Scientist: This site on serine O-acetyltransferase is mostly loops, where greasy side chains lie among charges and exposed backbone. How does an antibody cover the former without stranding the latter?

The target is: MQTLVRLQNVAHKLERNKITKLGARVIELIIRLVYGCYLPAGAKIDPTVHFHHNGLAVVVNKLSVIGPNCQIGPQVVLGGRSPIVGAPKLEADVVIHSGAKLIGPITLAQGCIVGANAVVISDVPAFSTAVGVPAKIIQKLT

The starting Fv, numbered sequentially along each chain, is: VH: QVQLQQSGGGSVKPGGSLKLSCSASGFDIEEYYISWVRQTPEKRLEWVASMLSEYTKRYPDTVKGRFTISRDTVKNIVYLQMSSLRSEDTAMYYCVRIQDGILYWGQGTTVTVSS VL: DVLLTQTPLSLPVSLGEQASISCRSSQSLLSKDGYAVFEWYLQKPGQSPKLLIYKVTNRASGVPDRFSGSGSGTDFTLKISRVEAEDLGIYYCFQIYLSKMTFGGGTKLEIK

The two are predicted to dock like this:
């Protein structure tokens, strides 16, 4: 388990109790100052997730869900889309390359890939690749 | 045209090693999951490895620790390094590209493990 | 881990007859968000497997409409309304769940 992910998971557990909630705020501050990223206690991040370059410049919305074995590059944003409630949900084995922006209550299905600096505003199907701004599914056959 | 051209098969004694190659043309192997699937003499199909990146490699327990998937992104080739081979590893090995959940198969390479 | 059990293992038929092949999974393959994959493949002698049906019911390009797929949850069926000689071979069901791939044991379709 990556140390960054362990810290966030501890904060996630502390957030659920009003007495321990201040501990979650302290851990969030440590993450921000030591790693230079924003991983709030509210987000659900699987213990097997890997943040490349220790999550440098990653910003995650508190409603985000990151499933098992996902790979998150630096400068990735998992953002909401106000006034719509919700944030991105990543299923298992999703790869998000550096600089990608995932916006709104979208679902990235198992094994999908998001290209570097892509802006994803729609769901991504299983084992497909999304690239560009706005992101589109690669359909290169032959 | 999209093609998966396989090579590197052959016969080897139990405990030996063999490296299979899968040369891709018409697409970039970095953009897709690439898998290895084998077909036993009894015609059963078995998954043995998948790869998307150096950090995204998957194996079933039957081969974990013995088989390694790897790639050369400059040459656009995917490899399967097989070690500690057993007679039950005898099979036709297919290189497979996964796109939108659909499998695109290479031509197959035979591996025989016998004394 | 998902197990796929195909029945029958051998299916002798006469040309023009209907054929039905069953595939049962050990756990539900329901997909709300499309992350489960379920397909049927046909392998003819000397060839690699070829796609017949994807996403449970969709025929692949070039697949005749005498092939149909159905099912949900744990039970899936491939039907051939009128078997032709070109349909002979081994049929496999296939799934991906949590990036683990599983095939059924195969069903050999052959002439009586």
């Amino acid at each position: 388990m990556q140390t960054l992910v362990r810290l966030q998971n501890v904060a996630h557990k502390l957030e659920r109790n009003k007495i321990t909630k201040l501990g979650a705020r302290v851990i969030e501050l440590i993450i921000r100052l030591v790693y230079g990223c924003y991983l709030p206690a509210g987000a659900k991040i699987d213990p097997t997730v890997h943040f490349h370059h220790n999550g440098l410049a990653v910003v995650v919305n508190k409603l985000s869900v990151i499933g098992p074995n996902c790979q998150i590059g630096p400068q990735v944003v998992l953002g909401g889309r106000s006034p719509i409630v919700g944030a991105p949900k990543l299923e298992a084995d999703v790869v998000i390359h550096s600089g990608a922006k995932l916006i709104g209550p979208i679902t990235l299905a198992q094994g999908c890939i998001v290209g570097a600096n892509a802006v994803v505003i729609s769901d991504v199907p299983a084992f497909s690749t999304a690239v560009g701004v706005p992101a589109k599914i690669i359909q290169k056959l032959t | 045209q999209v093609q998966l051209q396989q090579s590197g098969g052959g016969s080897v004694k139990p405990g030996g090693s063999l490296k299979l190659s899968c040369s891709a043309s018409g697409f970039d192997i970095e953009e897709y999951y690439i898998s290895w699937v084998r077909q036993t003499p009894e015609k059963r199909l078995e998954w043995v490895a998948s790869m998307l990146s150096e950090y995204t490699k998957r194996y079933p327990d039957t081969v974990k620790g013995r088989f390694t998937i790897s790639r050369d992104t400059v040459k656009n080739i995917v490899y399967l390094q097989m070690s500690s081979l057993r007679s039950e590893d005898t099979a036709m090995y297919y290189c497979v590209r996964i796109q939108d959940g659909i499998l695109y198969w290479g031509q197959g390479t035979t591996v025989t493990v016998s004394s | 881990d998902v197990l796929l059990t195909q029945t029958p293992l051998s299916l002798p038929v006469s040309l023009g007859e209907q054929a039905s092949i069953s595939c049962r999974s050990s756990q539900s393959l329901l997909s709300k968000d499309g992350y489960a994959v379920f397909e049927w493949y046909l392998q003819k002698p000397g060839q690699s497997p070829k796609l017949l049906i994807y996403k449970v019911t969709n025929r692949a390009s070039g697949v005749p409409d005498r092939f149909s797929g159905s099912g949900s949850g744990t039970d899936f069926t491939l039907k051939i309304s009128r078997v032709e000689a070109e349909d002979l071979g081994i049929y496999y069901c296939f799934q991906i769940y949590l990036s683990k791939m599983t095939f059924g044991g195969g069903t050999k379709l052959e002439i009586k």

Colleague: The structures and binding effects here may be plausible, but all are computed rather than measured.

Scientist: Heavy-chain T56 grazes target Q71 and V95, and light-chain D33 grazes K89, E91 and T107. Is binding worse or better with T56N and D33L?

Colleague: Better, as predicted, so both enter the parent sequence. N56 makes only light contact, while L33 rests against target K89 and E91. Removing an acid near E91 may ease repulsion.

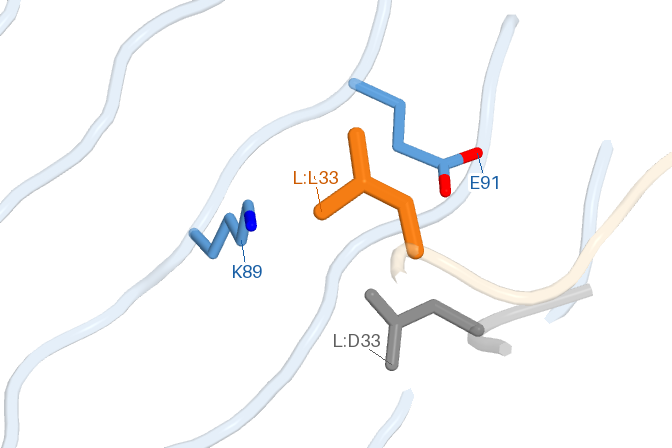
Light-chain D33L beside target K89 and E91, with the old side chain gray, the new orange and the target blue. Each close-up shows one of several predicted models, with close polar atoms joined by dashes; only those that persist from model to model count as bonds in the text.

Scientist: Light-chain V37 brushes target Q110 and A126, and M101 has no lasting contact. Do V37Y and M101L improve binding, or are they a liability?

Colleague: A large predicted liability. No reliable pose emerges, so crowding by tyrosine is only a guess.

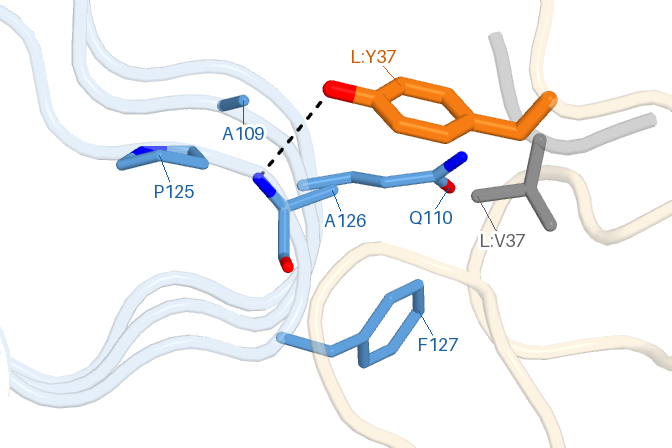
Light-chain V37Y with target Q110, A126 and F127.

Scientist: Heavy-chain E31 skims target I113 and T129, while Y33 hydrogen-bonds to D93's backbone and lies against G111 and F127. Light-chain K32 has no stable contact. Does a variant with E31L, Y33L and K32S retain, exceed or fall short of the parent's binding?

Colleague: It far exceeds it in the prediction and becomes the parent. L31 sits against target T129, bonding to it through its backbone, and heavy-chain E30 gains a backbone bond to H97. Heavy-chain L33 only grazes I113 and F127, and S32 stays unengaged. Leucine may suit the surface near I113 better than glutamate, but no substitution earns separate credit.

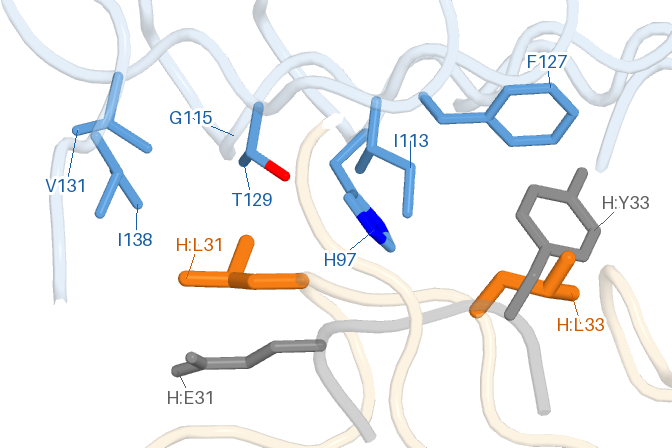
Heavy-chain E31L and Y33L with target I113, F127 and T129.

Scientist: Heavy-chain Y55 leans on target H50 and H52, and R58 touches N69 and salt-bridges D93. Do Y55Q and R58N weaken binding?

Colleague: Yes, greatly, as modelled. Q55 keeps only H50, and N58 loses steady contact. Giving up both a ring and a charge pair probably hurts.

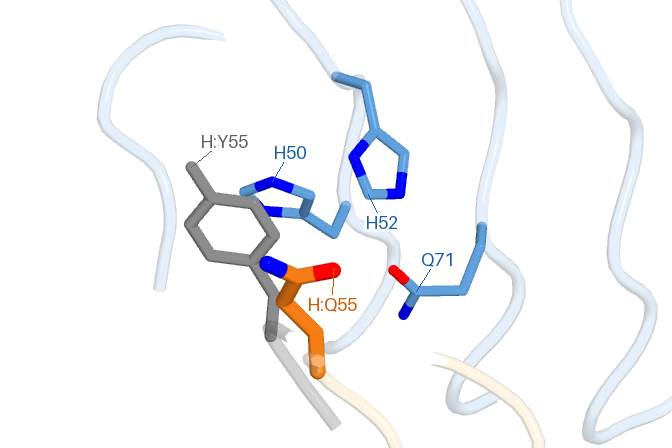
Heavy-chain Y55Q with target H50, H52 and Q71.

Scientist: Heavy-chain S53 hydrogen-bonds to target Q71, and Y104 lacks a steady partner. Is binding worse or better with S53M and Y104N?

Colleague: Predicted binding is much worse. M53 meets target Q71 and V95 without that bond, and N104 brushes L141. Heavy-chain L52 loses N69 and Q71, suggesting that extra bulk disturbs the loop.

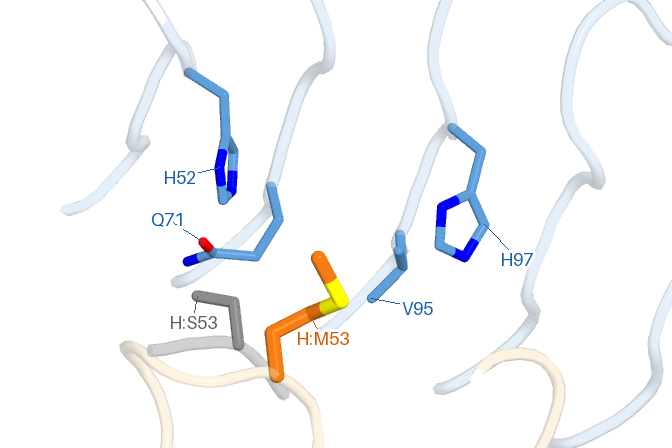
Heavy-chain S53M with target Q71 and V95.

Scientist: Heavy-chain E30 contacts target H97, L52 covers N69, Q71, D93 and V95, and D100 pairs backbones with F127. Are E30S, L52Y and D100L an improvement or a liability?

Colleague: A severe liability, by prediction. S30 loses the bond to H97, and Y52 turns toward target G111 and F127. L100 keeps the backbone pairing and adds S128. Heavy-chain bonds to Q71 and N69 disappear, perhaps because tyrosine fits poorly.

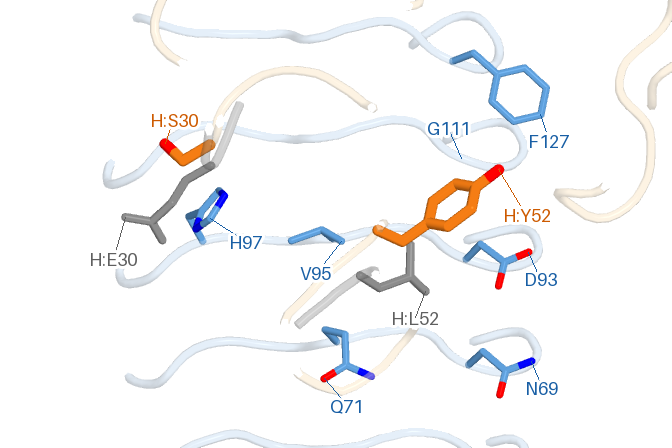
Heavy-chain L52Y and E30S with target D93, H97, G111 and F127.

Scientist: With heavy-chain S53 bonded to target Q71 and D100 to F127, does S53N plus D100T retain, exceed or fall short of the parent's binding?

Colleague: It is predicted to fall far short. T100 preserves the backbone bond, but N53 touches Q71 without bonding. Polarity alone apparently cannot replace serine, though losing the acid may matter too.

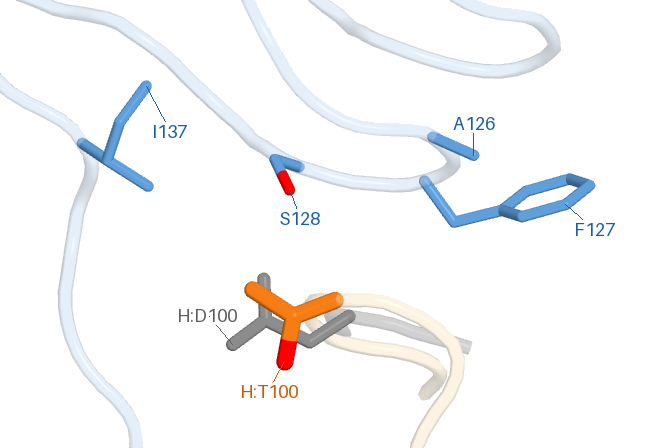
Heavy-chain D100T with target F127 and S128.

Scientist: Heavy-chain R97 has no persistent target contact. Does R97I weaken binding when combined with D100K, at that backbone link to target F127?

Colleague: Yes, sharply, in the model. I97 grazes target L141, while K100 keeps the link and reaches I137. The link survives every replacement, so the cost may lie in charge or loop shape.

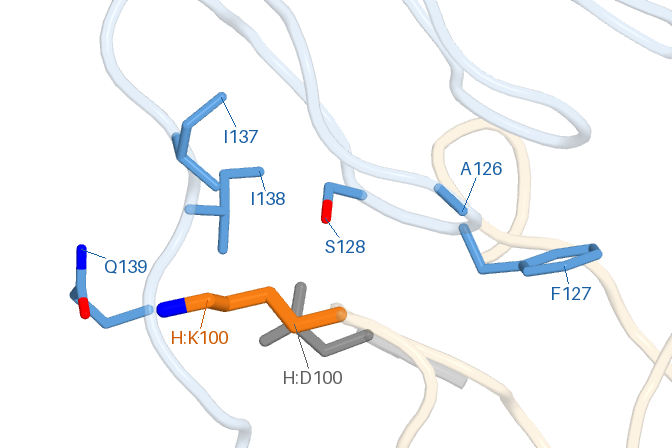
Heavy-chain D100K with target F127 and I137.

Scientist: Heavy-chain Y32 lightly touches target I113, T129 and I138. Is binding worse or better with Y32V plus S53H, which replaces Q71's serine partner?

Colleague: Far worse, as computed. V32 grazes only I113. H53 contacts target H52, Q71 and V95 but loses the hydrogen bond, so added contact seems poor compensation.

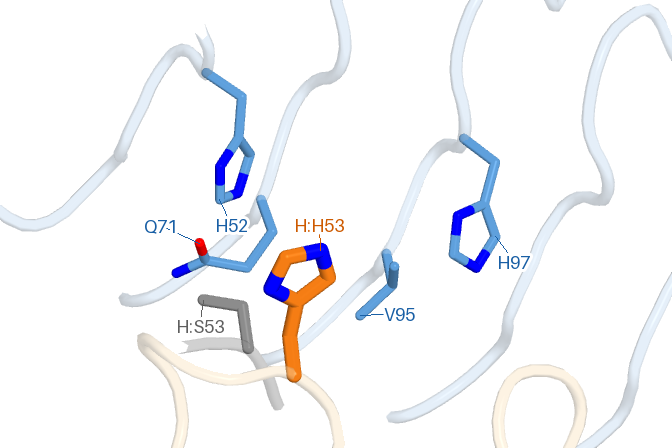
Heavy-chain S53H with target H52, Q71 and V95.

Scientist: Heavy-chain L52 spans target N69, Q71, D93 and V95, while Y104 remains unengaged. Do L52D and Y104L improve binding, or are they a liability?

Colleague: A major predicted liability, and the pose shifts. D52 bonds to Q71 but gives up the packing, and L104 finds no partner. An acid near target D93 and V95 is plausibly unwelcome.

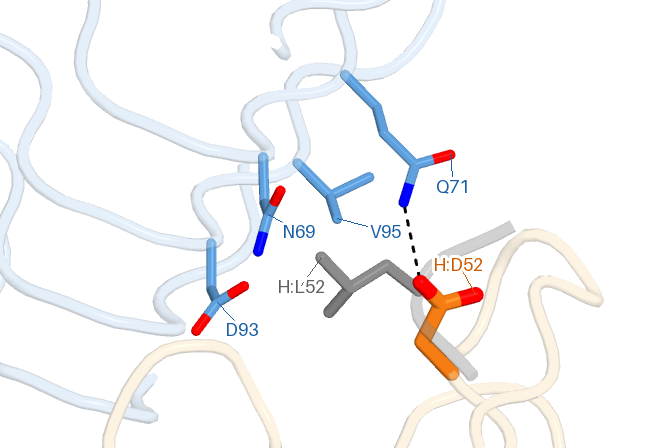
Heavy-chain L52D with target Q71, D93 and V95.

Scientist: Heavy-chain Y55 rests on target H50 and H52, and G101 skims A126 and F127. Light-chain Y35 skims P125 and A126. Do Y55F, G101R and Y35L retain, exceed or fall short of the parent's binding?

Colleague: They fall far short in the prediction. Arginine might not fit where glycine sits, but without a trustworthy pose, contacts cannot explain this.

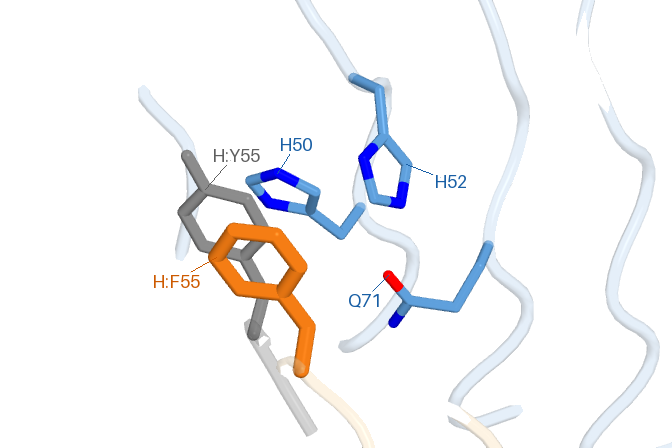
Heavy-chain Y55F with target H50, H52 and Q71.

Scientist: Heavy-chain I98 presses on target F127, Y104 has no regular partner, and light-chain L33 now just brushes E91. Do I98V, Y104I and L33D weaken binding?

Colleague: Yes, predicted binding drops steeply. V98 still meets F127, I104 stays unengaged, and D33 grazes target A109, P125 and A126. Restoring the acid may hurt, consistent with the first variant, but neither comparison isolates it.

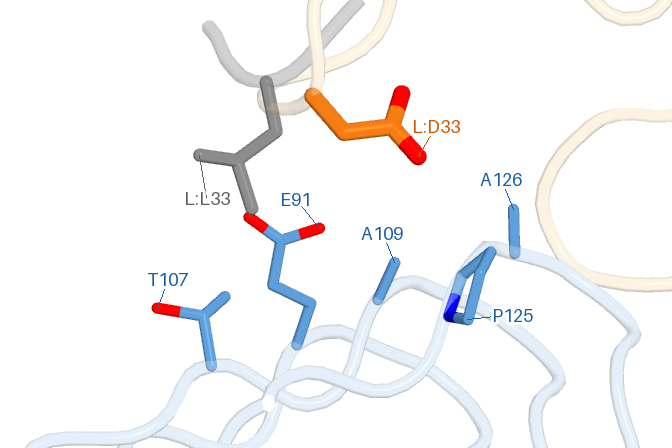
Light-chain L33D with target E91, A109, P125 and A126.

Scientist: Heavy-chain Y32 grazes target I113, T129 and I138, and Q99 bonds to I138's backbone. Light-chain L98 bonds through its backbone to Q110. Is binding worse or better with Y32F, Q99E and L98D?

Colleague: Worse, as modelled. F32 settles against I138, E99 bonds to target K140's backbone instead, and D98 keeps its bond. Glutamate lacks the amide's hydrogen donor, and the new acids may be costly to bury.

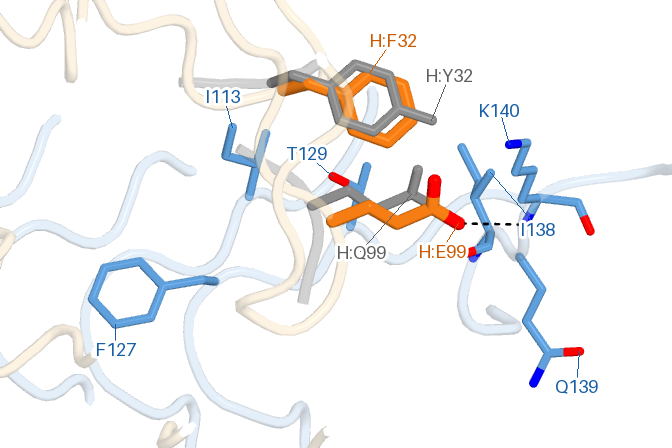
Heavy-chain Q99E and Y32F with target I138, Q139 and K140.

Scientist: Heavy-chain Q99 bonds to target I138's backbone, and light-chain S99 to D93. Are Q99N and S99L an improvement or a liability?

Colleague: They improve predicted binding, and both join the parent sequence. N99 bonds to the backbone of target I138 and Q139 and touches K140. L99 trades hydrogen bonds for packing against D93 and F127. A shorter amide and more cover for F127 could both help.

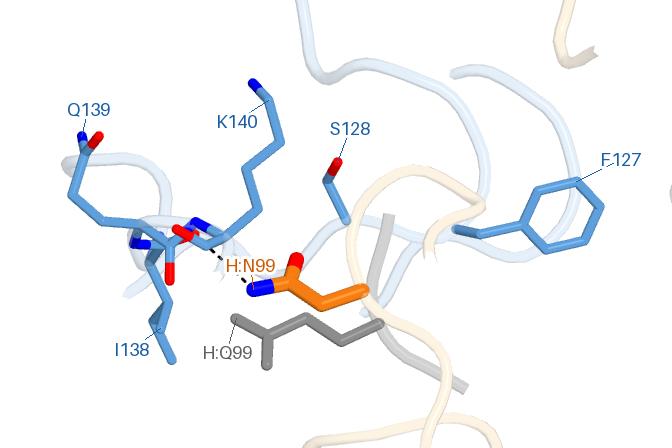
Heavy-chain Q99N with target I138, Q139 and K140.

Scientist: In this parent, heavy-chain S53 only brushes target Q71 and V95, and R97 brushes L141. Do S53V and R97N retain, exceed or fall short of its binding?

Colleague: They fall short, by prediction. V53 rests on V95 and N97 still grazes L141, while heavy-chain contacts from E30 to H97, Y32 to I138 and L52 to D93 vanish. Serine's small size may matter beyond its hydrogen bond.

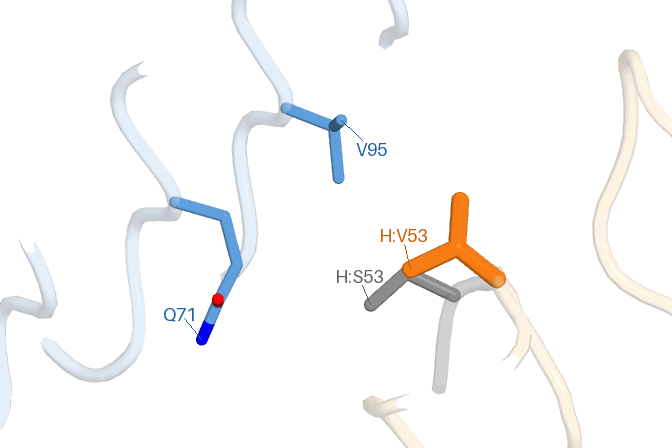
Heavy-chain S53V with target Q71 and V95.

Scientist: Which design is best overall?

Colleague: The one carrying heavy-chain E31L, Y33L, T56N and Q99N with light-chain K32S, D33L and S99L. Its modelled interface is confident, and its predicted binding is far better than at the start.

Its sequence is: VH: QVQLQQSGGGSVKPGGSLKLSCSASGFDIELYLISWVRQTPEKRLEWVASMLSEYNKRYPDTVKGRFTISRDTVKNIVYLQMSSLRSEDTAMYYCVRINDGILYWGQGTTVTVSS VL: DVLLTQTPLSLPVSLGEQASISCRSSQSLLSSLGYAVFEWYLQKPGQSPKLLIYKVTNRASGVPDRFSGSGSGTDFTLKISRVEAEDLGIYYCFQIYLLKMTFGGGTKLEIK

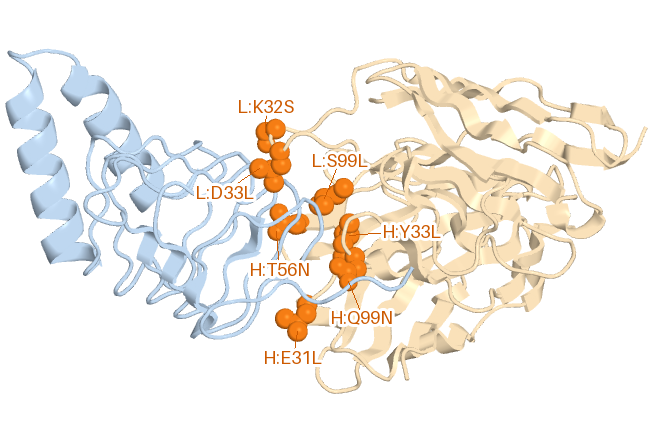
The final complex, with the target pale blue, the binder pale orange and substituted side chains as orange spheres.

Scientist: What does this target want from a binder?

Colleague: The predictions favor nonpolar cover with well-placed polar partners. Target F127 is enclosed by heavy-chain L33 and I98 and light-chain I96 and L99. Heavy-chain L52 covers V95 and I113, L31 meets T129, and aromatic Y55 lies against H52 and Q71. Target D93 takes a salt bridge from heavy-chain R58 and a hydrogen bond from N56. Heavy-chain N99 offers a short amide to the backbone of I138 and Q139, while D100 pairs backbones with F127 and salt-bridges K140.

They disfavor enlarging heavy-chain S53, replacing D100, and putting acids at heavy-chain 52 or light-chain 33. Variants replacing heavy-chain R97 or Y104 also fare poorly, although those residues had little contact. Because substitutions always come in groups, each single-position preference remains an inference.